# Substitutions in a nanobody against an alpha/beta hydrolase

The target is an alpha/beta hydrolase family protein from Hyphomicrobiales, possibly a single domain of it.

Target sequence: MMGGRVASMIADEMLDAGKIAGLLCLGYPFHPPAKPTQLRTKHLAGLRTPTLIVQGTRDEFGTCDEVAGYELSDRIEILWLEDGDHDLKPRKSISGFSAADHLKTTAETVAAWAARLGA

Starting nanobody: QVQLVESGGGVVQPGRSLRLSCAASGSISSINYMGWYRQAPGKQRELVASIIIGTGKTNYADSVKGRFTISRDNSKNTMYLQMNSLKPEDTAVYYCYAAVFELFGGSIFFFRIYWGQGTQVTVSS

The site is largely hydrophobic. It comprises a target strand (Ala21 to Leu26), the loops at its ends, and helices spanning Gly3 to Met14 and Glu108 to Gly118. The nanobody's CDR3 loop pairs with the strand through backbone hydrogen bonds, while CDR1 and framework residues meet the later helix. Numbering is sequential along each chain and follows no antibody scheme.

All structures and binding effects here are computed, and none has been measured. Each variant modifies the running best, initially the starting nanobody, and is compared with it.

## S107Y/F111Q

Problem: What does S107Y/F111Q do at the target strand?

Solution: The variant is predicted to bind far worse. Binder Ser107 originally hydrogen-bonds to target Leu26, and binder Phe111 lies against target Ala21, Gly22, Trp113, Ala114 and Leu117. Polar glutamine probably suits that patch poorly, but the variant cannot be placed reliably, so its contacts are unknown.

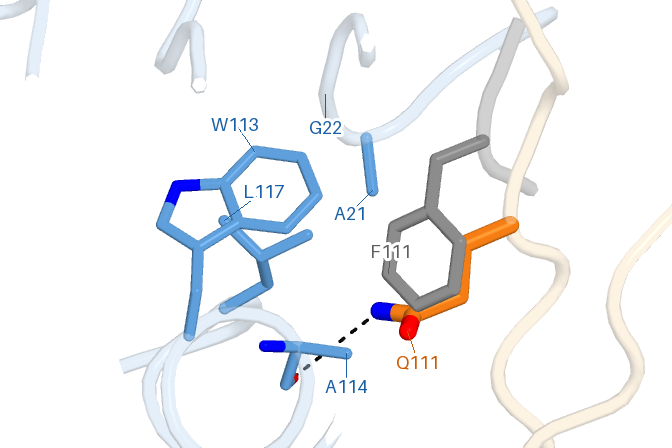
F111Q beside target Ala21, Trp113 and Leu117, with the old side chain gray, the new one orange and target residues blue. Dashes in these pictures mark polar contacts in a single prediction; the description keeps to bonds found in a majority of the models.

## F101W/F104T/I108T

Problem: How does F101W/F104T/I108T fare?

Solution: The modelled interface deteriorates sharply. Binder Trp101 loses phenylalanine's contacts with target Leu24, Val110 and Trp113, and only grazes Ala114. The threonines hydrogen-bond to the backbone of target Met2 and Gly4 but give up nonpolar contacts, including Ala7. The new bonds seem poor compensation, though no substitution is isolated.

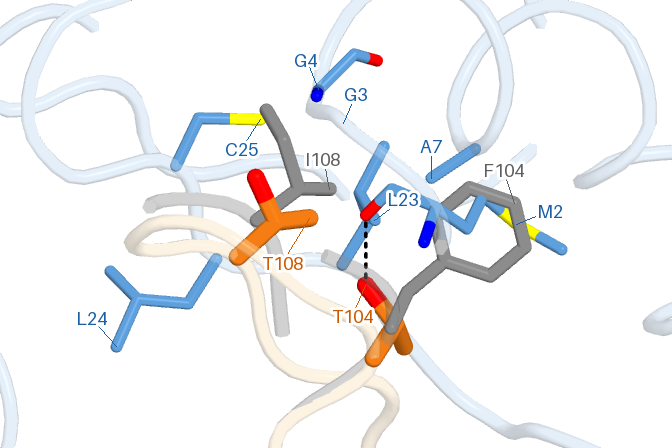
I108T and F104T near target Met2, Gly4, Ala7 and Cys25.

## S107L/F111V

Problem: What follows from the aliphatic pair S107L/F111V?

Solution: This is a poorer predicted binder. Both positions keep their backbone pairing, but binder Leu107 lacks serine's additional hydrogen bond to target Leu26, and binder Val111 no longer nestles against target Ala21 or Ala114. Either loss could matter.

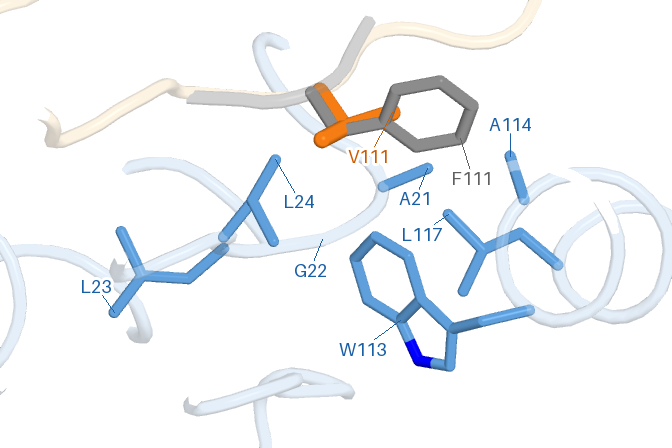
F111V near target Ala21, Trp113, Ala114 and Leu117.

## A99V

Problem: How does A99V, early in CDR3, affect the interface?

Solution: The variant is expected to be a weaker binder. Binder Ala99 has no steady target contact, and valine just brushes target Ala114. Its branched side chain may crowd its neighbors, although the contacts show no clear cause.

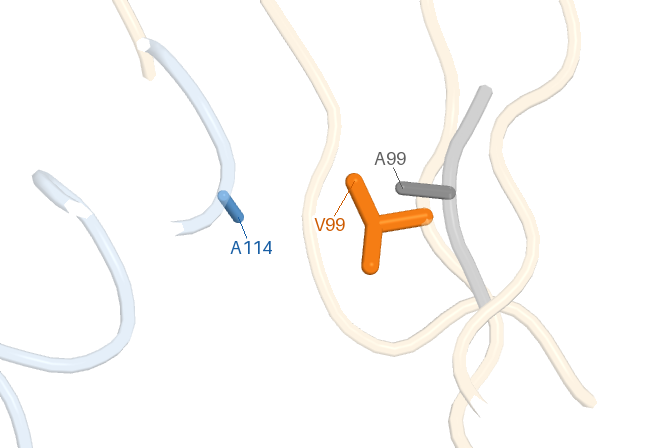
A99V beside target Ala114.

## G106P

Problem: What happens when G106P restricts the CDR3 backbone?

Solution: Predicted binding is essentially unchanged. Neither residue makes steady contact with the target, and the loop appears to accommodate proline. The starting design remains the running best.

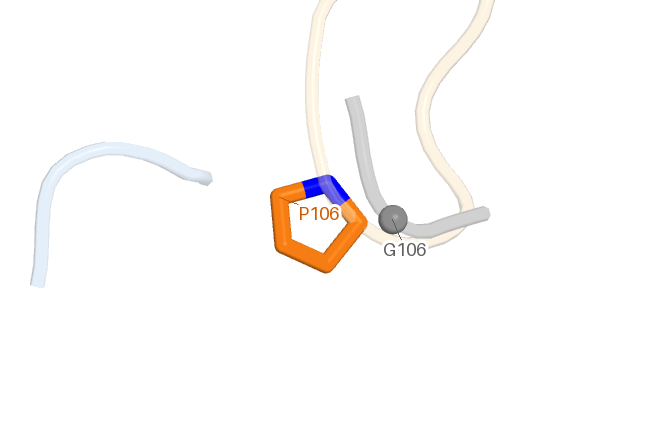
G106P, with no target residue close enough to be drawn.

## Y33F/F111N

Problem: What is the effect of Y33F/F111N?

Solution: The variant is a much poorer predicted binder. Binder Phe33 touches target Ala111 and Ala114 as tyrosine does. Binder Asn111 keeps the strand pairing but loses nonpolar contact with target Ala21, Trp113 and Ala114, making it the likelier cause, though the two are not separated here.

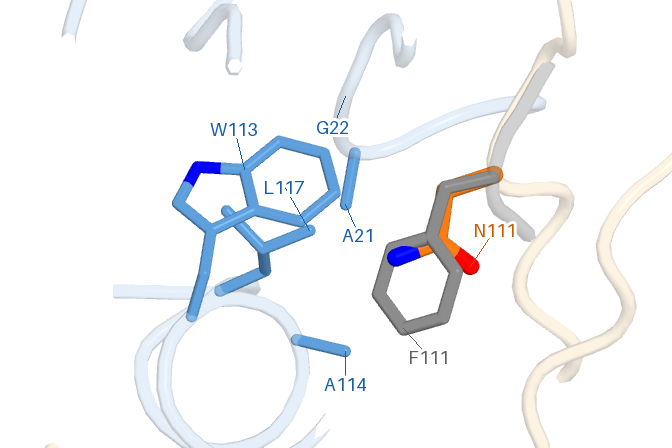
F111N near target Ala21, Gly22, Trp113 and Leu117.

## F101M

Problem: How does F101M, exchanging a ring for a flexible chain, perform?

Solution: The modelled interface deteriorates greatly. Binder Phe101 touches target Leu24, Val110 and Trp113, whereas methionine only skims Leu24. Since tryptophan also loses these contacts, this spot seems to need phenylalanine's shape as well as its hydrophobicity.

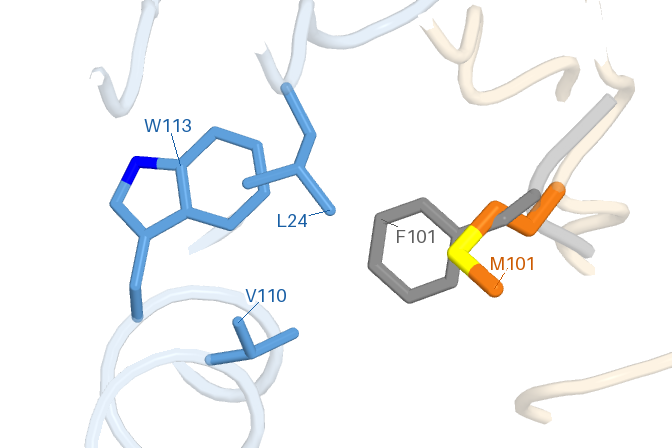
F101M near target Leu24, Val110 and Trp113.

## F109W

Problem: What does the larger ring of F109W bring?

Solution: The variant is predicted to bind better and becomes the running best. Binder Trp109 keeps the backbone bond to target Leu24 and the contacts with Leu24 and Leu26, perhaps covering those leucines more fully. Binder Arg112 also gains side-chain contact with target Lys19.

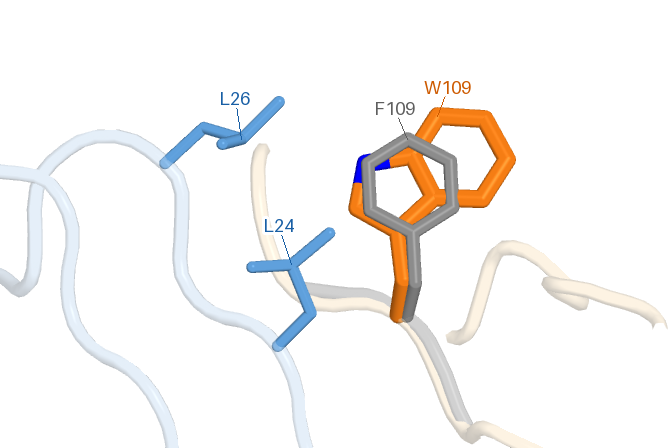
F109W beside target Leu24 and Leu26.

## S107G/I108V/F111A

Problem: What comes of shrinking side chains with S107G/I108V/F111A?

Solution: The result is expected to be a far weaker binder. Binder Gly107 retains only its backbone pairing with target Leu26. Binder Val108 keeps target Cys25 but loses Gly4, Ala7 and Leu23, while binder Ala111 loses nonpolar contact with target Ala21, Ala114 and Leu117. Reduced hydrophobic burial is a plausible cause.

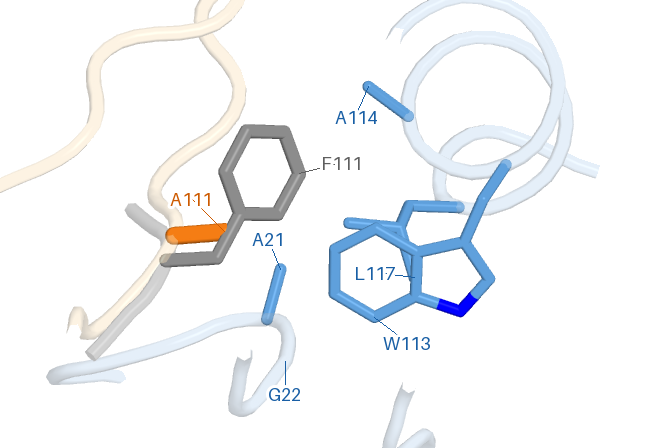
F111A near target Ala21, Ala114 and Leu117.

## I108V

Problem: What does I108V do alone?

Solution: It is predicted to bind worse. Valine touches target Gly3, Gly4 and Cys25 but misses Ala7 and Leu23, and binder Ser107 loses hydrogen bonds to target Leu26 and Gly27. Isoleucine's extra carbon probably helps fill the space between helix and strand.

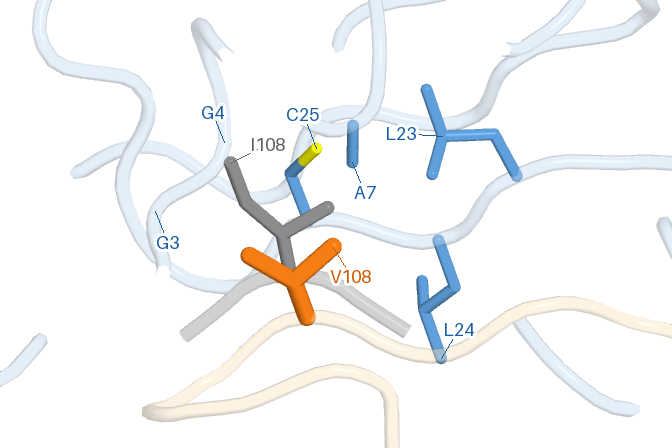
I108V near target Gly4, Ala7, Leu23 and Cys25.

## S107L/W109V/I113Y

Problem: How does the nanobody respond to S107L/W109V/I113Y?

Solution: Predicted binding is far worse. The original binder residues meet target Leu26 and Gly27 (Ser107), Leu24 and Leu26 (Trp109), and Ala21 and Leu117 (Ile113). No trustworthy arrangement emerges for the variant, so the cause stays open.

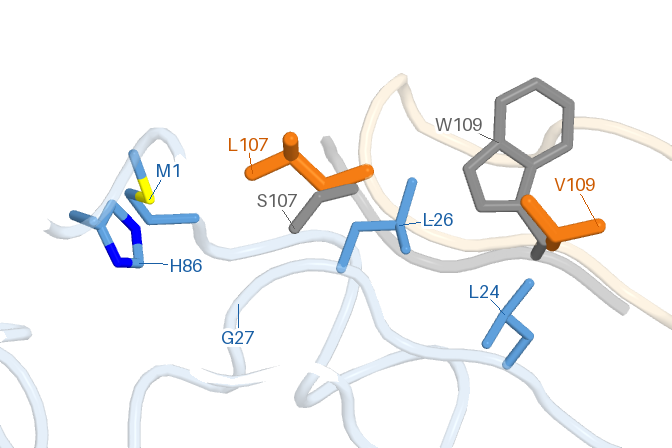
S107L and W109V near target Leu24, Leu26 and Gly27.

## F111A

Problem: What does F111A do by itself?

Solution: The modelled interface deteriorates severely. Backbone bonds to target Ala21 and Gly22 survive, but side-chain contact with Ala21, Ala114 and Leu117 disappears, as does binder Arg45's hydrogen bond to target Gly118. Strand pairing apparently cannot make up for a ring bridging strand and helix.

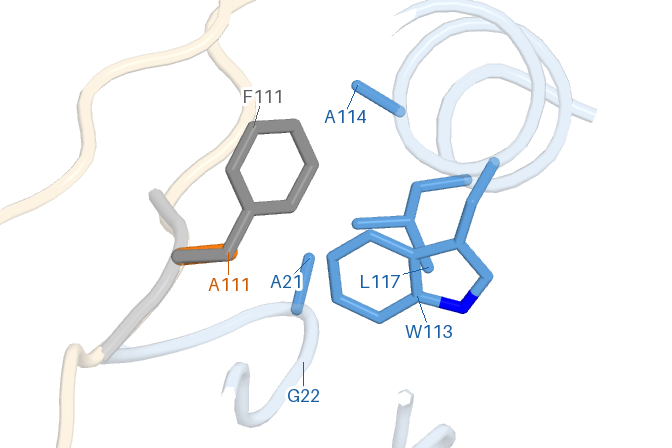
F111A beside target Ala21, Gly22, Trp113 and Leu117.

## A99V with Trp109

Problem: How does A99V behave alongside binder Trp109?

Solution: It gives a much poorer predicted binder. Valine now presses against target Ala114, which binder Tyr33 loses as it shifts toward target Ala107 and Val110. Binder Arg45 also loses its bond to target Gly118. Both valine variants suggest that bulk here disturbs the fit against the helix.

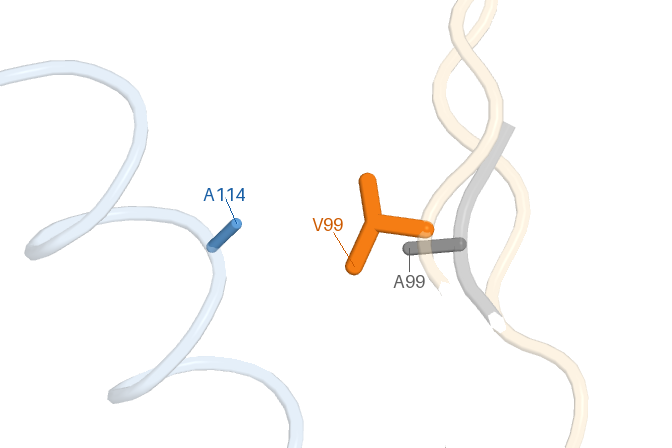
A99V next to target Ala114.

## I52T/W109F

Problem: What results from I52T/W109F, which changes CDR2 and restores phenylalanine?

Solution: The modelled interface improves, giving a new running best. Binder Phe109 keeps tryptophan's contacts with target Leu24 and Leu26. Binder Ile52 grazes target Ala111, while threonine has no steady contact. Only I52T now differs from the start, so it appears responsible, though the contacts do not explain why.

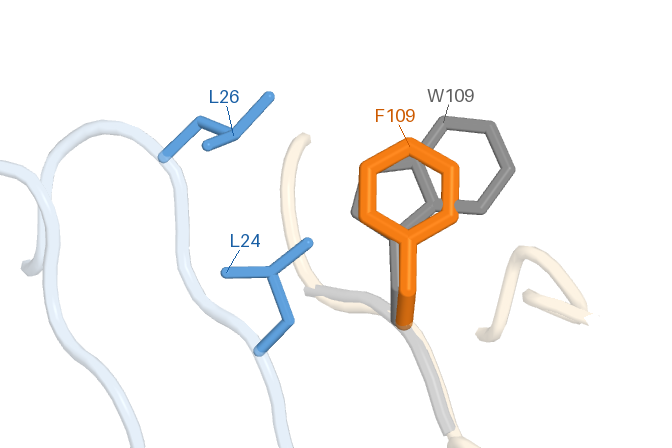
W109F beside target Leu24 and Leu26.

## Y33W/I113P

Problem: What effect does Y33W/I113P have?

Solution: This variant is expected to be a much weaker binder. Binder Trp33 keeps target Ala111 but loses Ala114, and binder Pro113 keeps target Ala21 but loses Leu117. Binder Arg45's bond to target Gly118 also goes. The larger ring or the constrained backbone could be responsible.

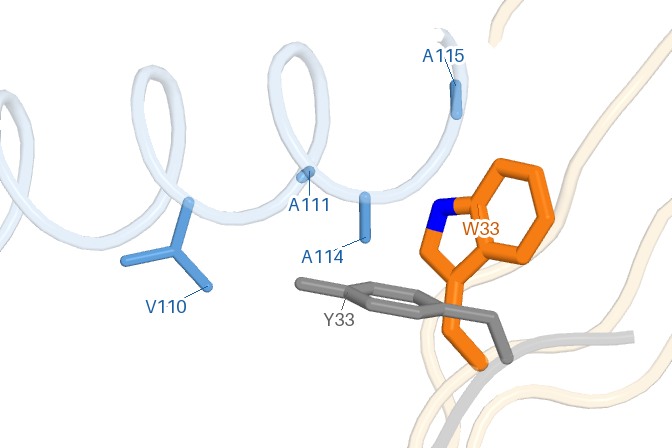
Y33W near target Val110, Ala111, Ala114 and Ala115.

## Y33F

Problem: What happens when Y33F removes just a hydroxyl?

Solution: The variant is predicted to bind worse. Both rings rest against target Ala111 and Ala114, so the contacts leave tyrosine's advantage unexplained.

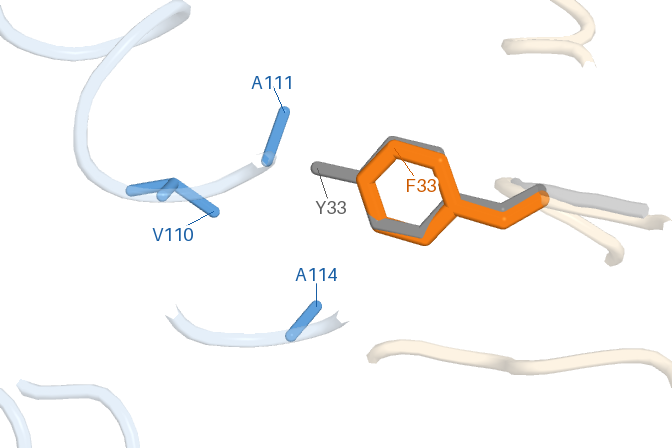
Y33F near target Val110, Ala111 and Ala114.

## S107G/R112Y/I113L

Problem: How does S107G/R112Y/I113L fare along the target strand?

Solution: It is expected to be a stronger binder and becomes the running best. Binder Gly107 keeps only the backbone pairing with target Leu26, and binder Leu113 keeps target Ala21 but loses Leu117. Binder Tyr112 lies against target Lys19 and Ile20, without arginine's hydrogen bond to Lys19. A neutral ring may suit that lysine and isoleucine better, but the gain belongs to the combination.

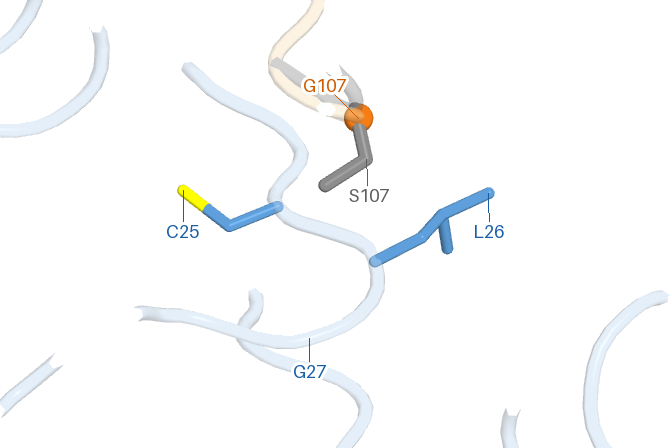
S107G beside target Cys25, Leu26 and Gly27.

## The final design

The overall best carries I52T/S107G/R112Y/I113L. It is predicted to bind far better than the start, with a confidently modelled interface.

Final nanobody: QVQLVESGGGVVQPGRSLRLSCAASGSISSINYMGWYRQAPGKQRELVASITIGTGKTNYADSVKGRFTISRDNSKNTMYLQMNSLKPEDTAVYYCYAAVFELFGGGIFFFYLYWGQGTQVTVSS

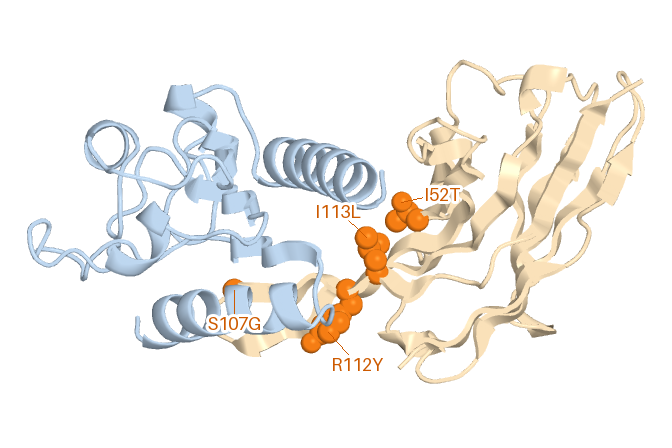
The final complex, with the target pale blue, the binder pale orange and side chains that differ from the start as orange spheres.

## What this target wants

The predictions favor a CDR3 that pairs with the target strand through binder positions 107, 109 and 111 and covers the surrounding surface with hydrophobic side chains. The clearest preferences are for binder Phe111 against target Ala21, Trp113, Ala114 and Leu117, and binder Phe101 against target Leu24, Val110 and Trp113. Binder Ile108 is preferred over valine, and position 109 accepts phenylalanine or tryptophan. Binder Phe104 and Phe110 cover the helix around target Ala7, though neither is tested alone.

Outside CDR3, the models favor binder Tyr33 and Thr52, with Tyr37 and Arg45 hydrogen-bonding to the backbone of target Ala115 and Gly118. Binder Gly107, Tyr112 and Leu113 are favored as a set. The predictions argue against small or polar residues at binder position 111, methionine at 101, valine at 99 and removing the hydroxyl at 33.